Designing a minibinder for a molybdopterin synthase sulfur carrier subunit

An arginine in a loop of the target stands out at this site, offering a binder both a positive charge and a long stem to lean against. The target is the molybdopterin synthase sulfur carrier subunit of a Gemmatimonadota bacterium, and the binder is a helical protein of 73 residues. All structures and outcomes here are model predictions, plausible but untested by experiment.

Target sequence: MTGTVRSVHLGVDSFGDRPSDPHLRGASVSVQALFFASYRDLLGTSKLDVELPDGATVADLVRELRGRGAPFTSLPKEPAIAVNRTYALHDETLRSGDEVAFIPPVAGG

Starting binder: SREEYERRKREAREILEEYRALSDDEKVIRALTSMWRTIEAKDNDDEETVKMLSIFYDIAKKEYEEARRRRAQ

Predicted starting complex, target first:
């Protein structure tokens, strides 16, 4: 008995048993990953739309892509990233509609 | 137009050179240098390269202006 008040457990503890119906959650972000040069060659595409949980960061996007298996596992764990044409750190939070450019590494030479 | 592309390319290179003179941020310098070398290696203004140049220009300009403001203080 916590403080003799039982309203602390209003039954919300069982709310949204995961993975509950997606339309009841209401929150996800959709971003567009852009790939150039060696990344485009590696992945076979210049762009990819990616859905992520609300609150996802650049690091979460990279992890999601790398988790898809080959050839995505060849992406570096911490590639250089620009979000909406601004250099971004990996802890930056993403928003729906963000353009996420994967900056290719310096070409051998 | 090809003329406008080449002008923007020269302008972007100049911004990178000025940024390198003002900044010690190795991560940003390395990223911009990588983009520039990729753009420079292409001998055309195809759609992918034009888009990469546009992104590079915007990043470089923002970083240069921020670095310049820091130096002025």
């Amino acid at each position: 008995m916590t403080g003799t008040v039982r309203s602390v457990h209003l039954g919300v503890d069982s709310f949204g048993d995961r993975p509950s119906d997606p339309h009841l959650r209401g929150a996800s972000v959709s971003v567009q990953a852009l790939f150039f040069a060696s990344y485009r060659d590696l992945l076979g595409t210049s762009k990819l739309d990616v859905e992520l949980p609300d609150g996802a960061t650049v690091a979460d996007l990279v992890r999601e892509l790398r988790g898809r298996g080959a050839p995505f596992t060849s992406l570096p764990k911490e590639p250089a990233i620009a979000v909406n044409r601004t250099y971004a750190l990996h802890d930056e939070t993403l928003r729906s509609g963000d353009e996420v450019a994967f900056i290719p590494p310096v070409a051998g030479g | 137009s090809r003329e406008e592309y080449e002008r923007r390319k020269r302008e972007a290179r100049e911004i990178l050179e000025e940024y390198r003179a003002l900044s010690d941020d190795e991560k940003v310098i390395r990223a911009l240098t990588s983009m520039w070398r990729t753009i420079e290696a292409k001998d055309n203004d195809d759609e992918e390269t034009v888009k990469m140049l546009s992104i590079f220009y915007d990043i470089a300009k923002k970083e240069y202006e921020e670095a310049r403001r820091r130096r002025a203080q």

That arginine is Arg85, and the binder's third helix meets it with Ser54, Ile55, Asp58 and Ile59. The same helix covers target Phe36 and reaches Arg40. The second helix lies across target Tyr87, Ile103 and the loop from Pro104 to Val106. Every change below is made in the binder, on the best design so far, called the incumbent.

What happens with p.Ser34Lys, p.Arg37Ile, p.Glu48Arg and p.Glu63Asp?

Result: Predicted affinity decreases sharply, and the model cannot place the binder reliably. Binder Glu48 had a salt bridge with target Arg40, so arginine there may turn attraction into repulsion. The Ser34 hydroxyl, which bonded to the target backbone, is also gone.

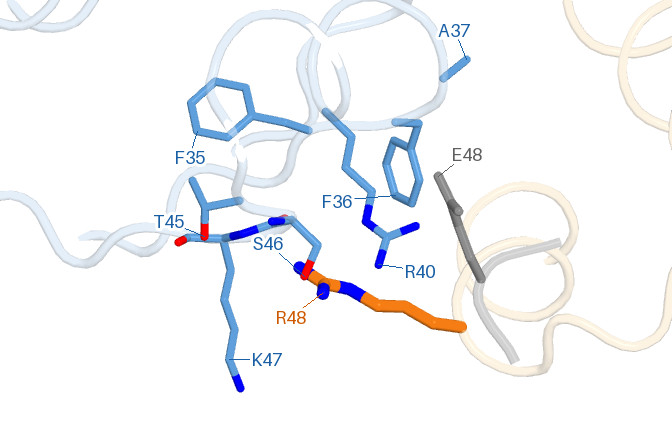
Close-up of p.Glu48Arg overlaid on the earlier pose near target Phe36, Ala37 and Arg40, with the old side chain gray, the new orange and target residues blue. Each close-up shows one of several predicted models, with close polar atoms joined by dashes; the text goes by what most predictions agree on, which may be fewer bonds.

How does a design with p.Met35Gln, p.Asp58Glu and p.Lys62Ile fare?

Result: It scores far below the incumbent, with no dependable pose. Binder Met35 rested on target Ile103, Asp58 paired with Arg85, and Lys62 hydrogen-bonded to Thr86. Glutamine is more polar, glutamate longer, and isoleucine's side chain cannot hydrogen-bond; any of these could matter.

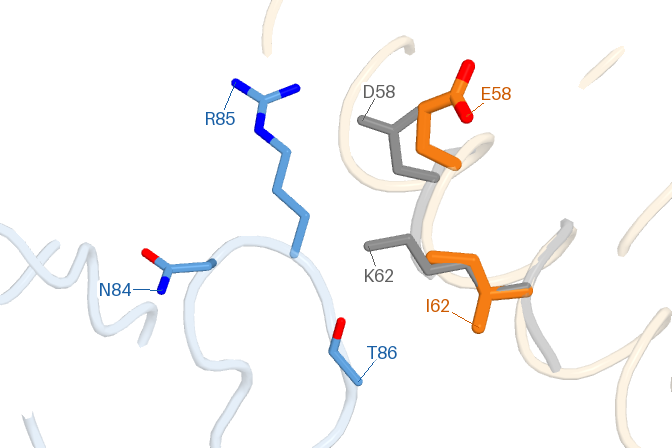
p.Lys62Ile and p.Asp58Glu, overlaid on the earlier pose beside target Arg85 and Thr86.

What about p.Ala31Ser with p.Lys62Gln?

Result: The pair is predicted to impair binding. Binder Gln62 keeps the hydrogen bond to target Thr86, but position 31, in the second helix, loses Tyr87 and retains only Ile103. A hydroxyl may suit this nonpolar patch poorly.

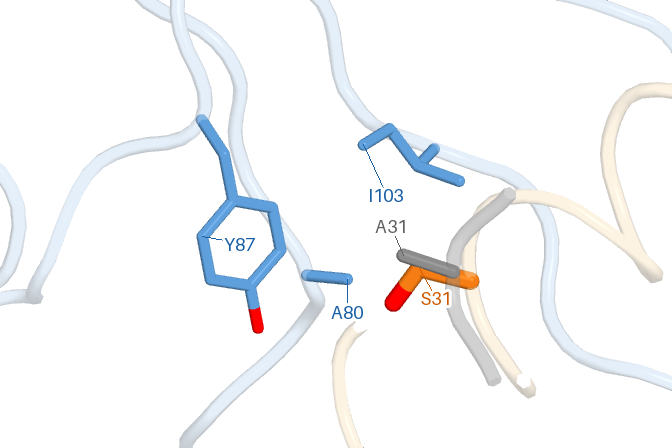
p.Ala31Ser with target Ala80, Tyr87 and Ile103.

Where do p.Lys27Trp and p.Ser54Asp lead?

Result: The design ranks far worse, and its placement is uncertain. Binder Lys27 lay against target Tyr87, and Ser54 hydrogen-bonded to Arg85. Tryptophan and aspartate look like natural partners for these, but complementary chemistry may count for little without room to fit.

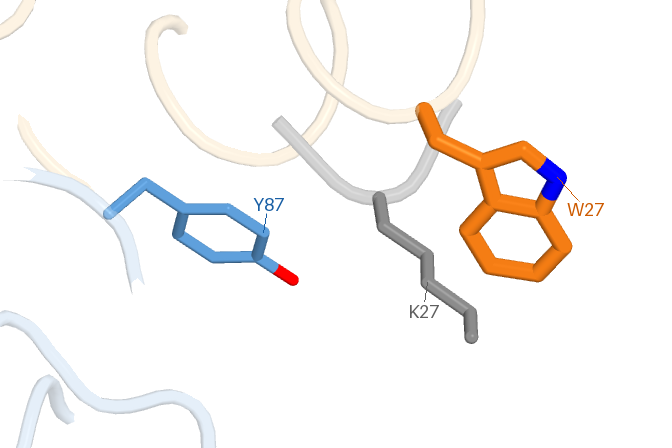
p.Lys27Trp beside target Tyr87.

And p.Lys27Glu, p.Arg37Lys and p.Ile59Glu?

Result: This combination comes out far behind in the prediction, without a settled pose. Two changes alter binder side chains that lay on target Tyr87 and Val106. The third puts a charge where Ile59 nestled against target Ala82 and Arg85, and burying a carboxylate is usually costly.

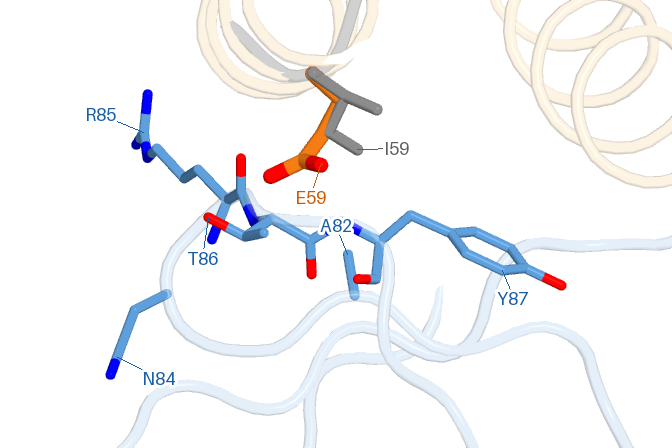
p.Ile59Glu, overlaid on the earlier pose near target Ala82 and Arg85.

What follows from p.Ser34Phe, p.Lys51Trp, p.Met52Val and p.Ile59Glu?

Result: Predicted affinity decreases greatly, and no reliable complex emerges. Binder positions 51 and 52 both touched target Phe36; one grows and the other shrinks. Glu59 returns, and a ring replaces the hydroxyl that bonded to target Pro104 and Val106, leaving several suspects.

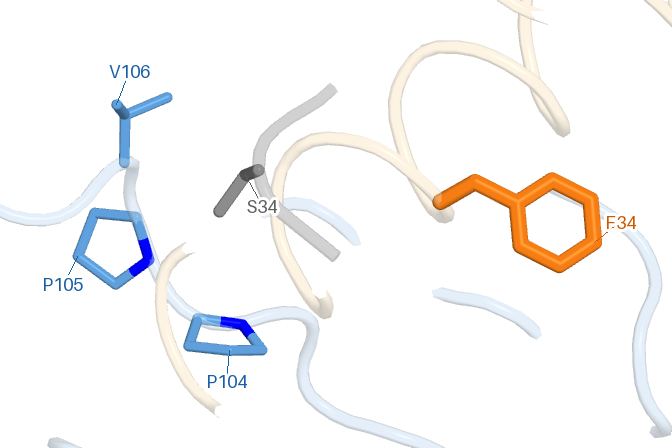
p.Ser34Phe, overlaid on the earlier pose against target Pro104, Pro105 and Val106.

How do p.Arg37Ser, p.Glu48Asn, p.Lys51Leu and p.Ile59Val compare?

Result: They are predicted to improve binding, and this becomes the incumbent. Binder Asn48 trades glutamate's salt bridge and its bond to target Ala37 for hydrogen bonds to Arg40 and the Phe35 backbone, while binder Asp46 picks up a salt bridge with Arg40. Leu51 gives target Phe36 a fully nonpolar neighbor. Binder Val59 keeps target Arg85 but leaves Ala82, and Ser37 only grazes Val106. The credit belongs to the set.

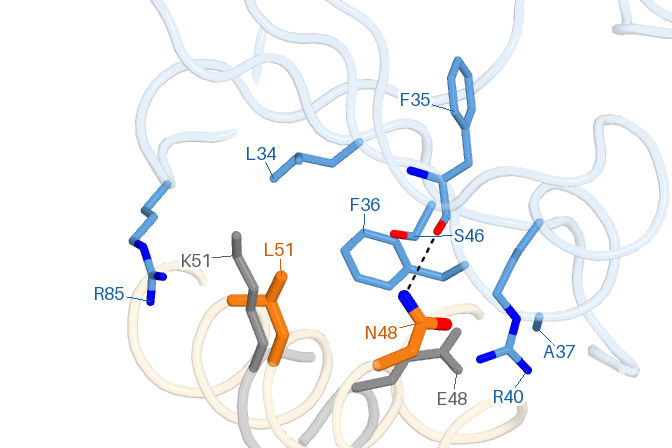
p.Glu48Asn and p.Lys51Leu with target Phe35, Phe36 and Arg40.

What do p.Ala31Ser, p.Asp46Gln, p.Asn48Asp and p.Lys62Gln do?

Result: The design scores far below the new incumbent. The salt bridge to target Arg40 moves from binder position 46 to 48, but Asp48 gives up the Phe35 backbone bond and the Phe36 contact. Unlike asparagine, aspartate has no amide to donate a hydrogen bond, which may explain this. Ser31 and Gln62 also lost ground together earlier.

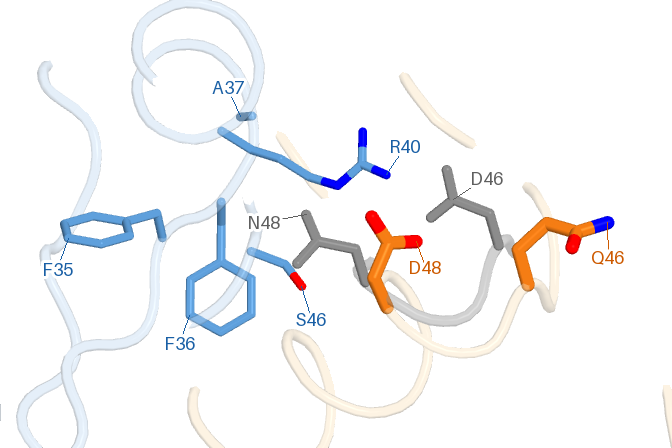
p.Asn48Asp and p.Asp46Gln near target Phe35, Phe36 and Arg40.

What of p.Ser34Tyr, p.Asp46Glu, p.Ser54Glu and p.Val59Glu?

Result: They are predicted to impair binding severely, leaving the pose unresolved. Binder Ser54 and Val59 both sat against target Arg85, and two more acids beside Asp58 may crowd and repel one another. Tyrosine also demands much more space by target Val106.

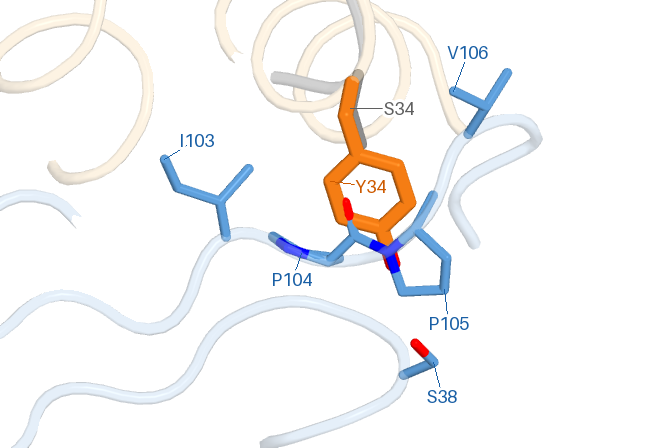
p.Ser34Tyr, overlaid on the earlier pose near target Ile103 through Val106.

How does the binder respond to p.Arg8Asp, p.Ala31Val, p.Ser34Ala and p.Arg70Lys?

Result: It ranks far worse and cannot be positioned with confidence. Binder Arg8 and Arg70 had no lasting target contact, whereas Ala31 touched target Tyr87 and Ser34 touched Val106. Alanine adds no bulk at 34, so the missing hydroxyl is a candidate, though not an isolated one.

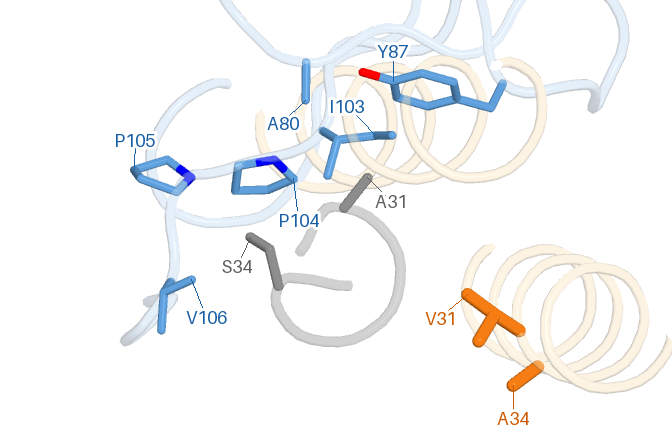
p.Ser34Ala and p.Ala31Val, overlaid on the earlier pose near target Tyr87, Ile103 and Val106.

What is the effect of p.Asp46Glu and p.Tyr64Leu?

Result: Predicted affinity increases, and both are carried forward. Neither new side chain, both in the third helix, holds a steady target contact. Binder Asp43 takes over the salt bridge to target Arg40 from position 46, and binder Lys42 no longer sits near that like charge. Relief of repulsion may help, but the contacts offer no direct explanation.

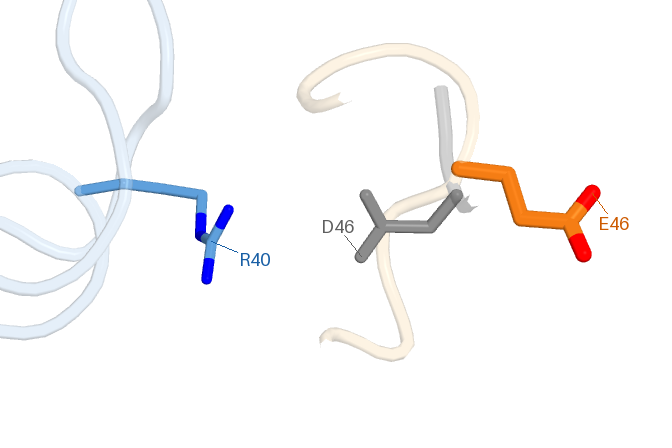
p.Asp46Glu with target Arg40.

Where do p.Ala31Lys, p.Thr38Leu, p.Ile55His and p.Val59Asp leave us?

Result: The design falls far behind in the prediction, with no trustworthy pose. Binder Ala31 touched target Tyr87, Ile55 bridged Phe36 and Arg85, and Val59 leaned on Arg85. All become polar or charged, plausibly spoiling the nonpolar packing. Leucine also enlarges position 38, which only brushed the target.

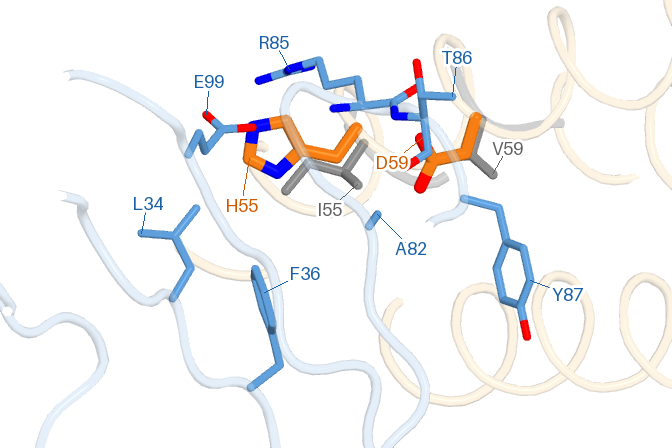
p.Ile55His and p.Val59Asp, overlaid on the earlier pose near target Phe36, Ala82 and Arg85.

What happens with p.Lys27Gln, p.Ala31Met, p.Asp43Ser and p.Leu51Ser?

Result: Predicted affinity decreases steeply. Binder Met31 reaches target Ala80 as well as Tyr87, and position 27 remains marginal. However, Ser43 reduces the salt bridge with target Arg40 to a hydrogen bond, and Ser51 nearly lets go of Phe36. Those losses probably outweigh the added packing.

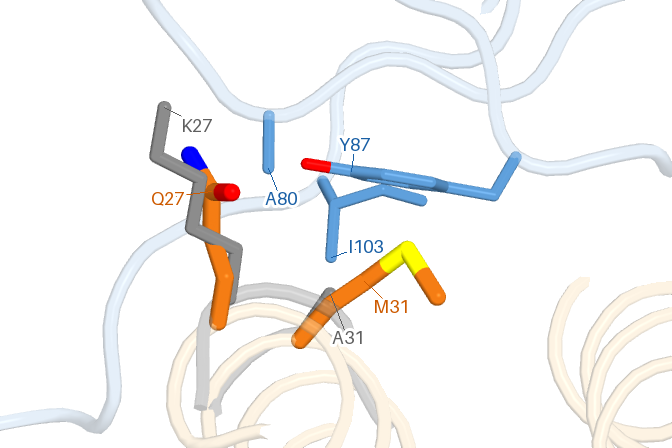
p.Ala31Met and p.Lys27Gln with target Ala80, Tyr87 and Ile103.

How about p.Ser34Gln with p.Asp58Ala?

Result: The pair scores far below the incumbent. Binder Gln34 bonds to the backbone of target Ile103 as well as Pro104, but Ala58 forfeits the salt bridge and most of the packing with Arg85. Links from binder Asp43 and Asn48 to target Arg40 vanish too, suggesting that the whole interface shifts.

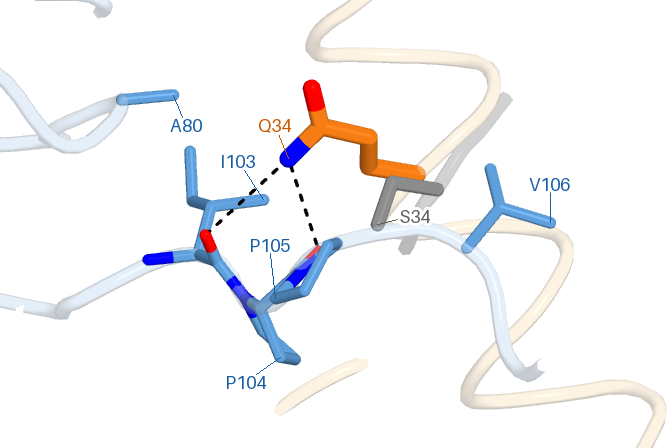
p.Ser34Gln with target Ile103, Pro104 and Pro105.

What comes of p.Ser37Asp, p.Leu51Ile, p.Met52Glu and p.Ser54Thr?

Result: This design ranks far worse, its pose in doubt. Binder Leu51 and Met52 both covered target Phe36, and glutamate is a poor substitute against that ring's face. Isoleucine and threonine also add branching near the helix backbone, which might disturb the fit at target Phe36 and Arg85.

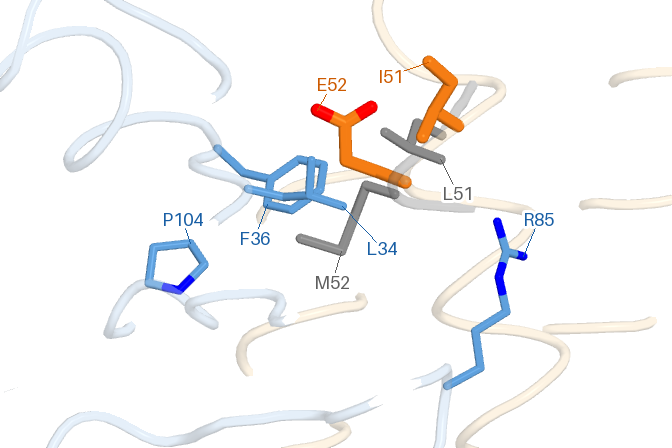
p.Leu51Ile and p.Met52Glu, overlaid on the earlier pose near target Leu34 and Phe36.

And if we make p.Lys27Tyr and p.Asp45Tyr?

Result: They are predicted to impair binding greatly. Binder Tyr27 engages target Tyr87 more fully than lysine did, but binder Val28 loses that ring. In the binder's loop, Tyr45 drops aspartate's contact with target Arg40, and the Asp43 salt bridge disappears. That loop may need its acids.

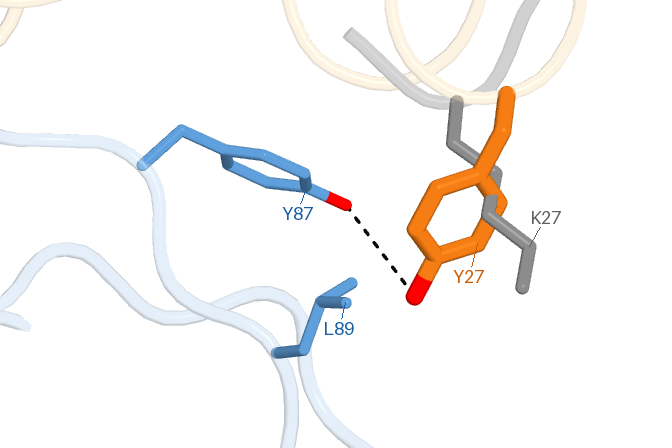
p.Lys27Tyr with target Tyr87 and Leu89.

What do p.Val28Met, p.Ala31Val and p.Val50Arg bring?

Result: The design comes out ahead in the prediction and replaces the incumbent. Binder Met28 stays on target Tyr87, while Val31 extends alanine's contact with Tyr87 to Ala80 and Ile103, probably filling the patch better. Arg50 makes no lasting contact, and binder Leu51 now also reaches target Leu34. Val31 appeared earlier in a losing combination, so its company matters.

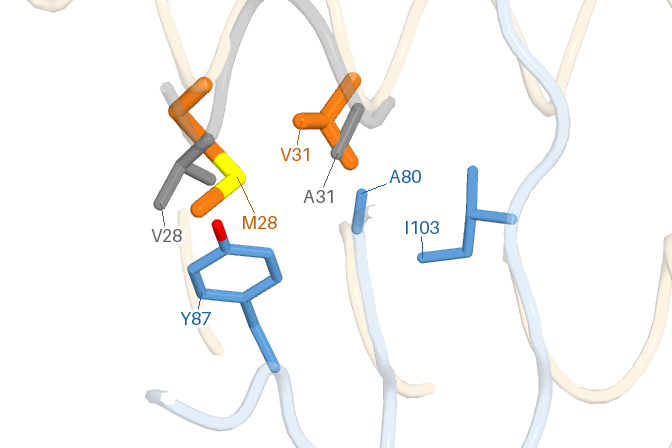
p.Ala31Val and p.Val28Met with target Ala80, Tyr87 and Ile103.

This last design is the overall best, ranking far better than the start, with a confidently modelled interface. It carries p.Val28Met, p.Ala31Val, p.Arg37Ser, p.Asp46Glu, p.Glu48Asn, p.Val50Arg, p.Lys51Leu, p.Ile59Val and p.Tyr64Leu.

Final binder: SREEYERRKREAREILEEYRALSDDEKMIRVLTSMWSTIEAKDNDEENTRLMLSIFYDVAKKELEEARRRRAQ

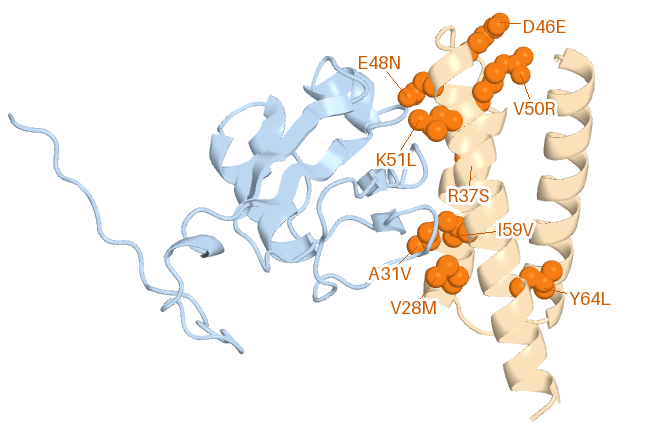
The whole final complex, with the target pale blue, the binder pale orange and side chains that differ from the start as orange spheres.

What, then, does this target want? The predictions favor nonpolar cover: binder Leu51, Met52 and Ile55 around target Phe36, and Met28, Val31 and Met35 over the patch formed by target Ala80, Tyr87 and Ile103. For target Arg85, they favor binder Asp58 for the charge, Ser54 for hydrogen bonds, and Ile55 and Val59 for packing, with Lys62 bonding to target Thr86 alongside. Target Arg40 is met by the binder's loop acids, Asp43 and Asp45, and by Asn48, which also bonds to the Phe35 backbone. Binder Ser34 supplies a small hydroxyl for the target backbone from Pro104 to Val106.

The predictions disfavor acids at binder position 59, replacement of Ser34, Ser54 or Asp58, polar substitutes in the nonpolar patches, and loss of the loop acids. Because every design combined changes, these are patterns across designs rather than verdicts on single residues.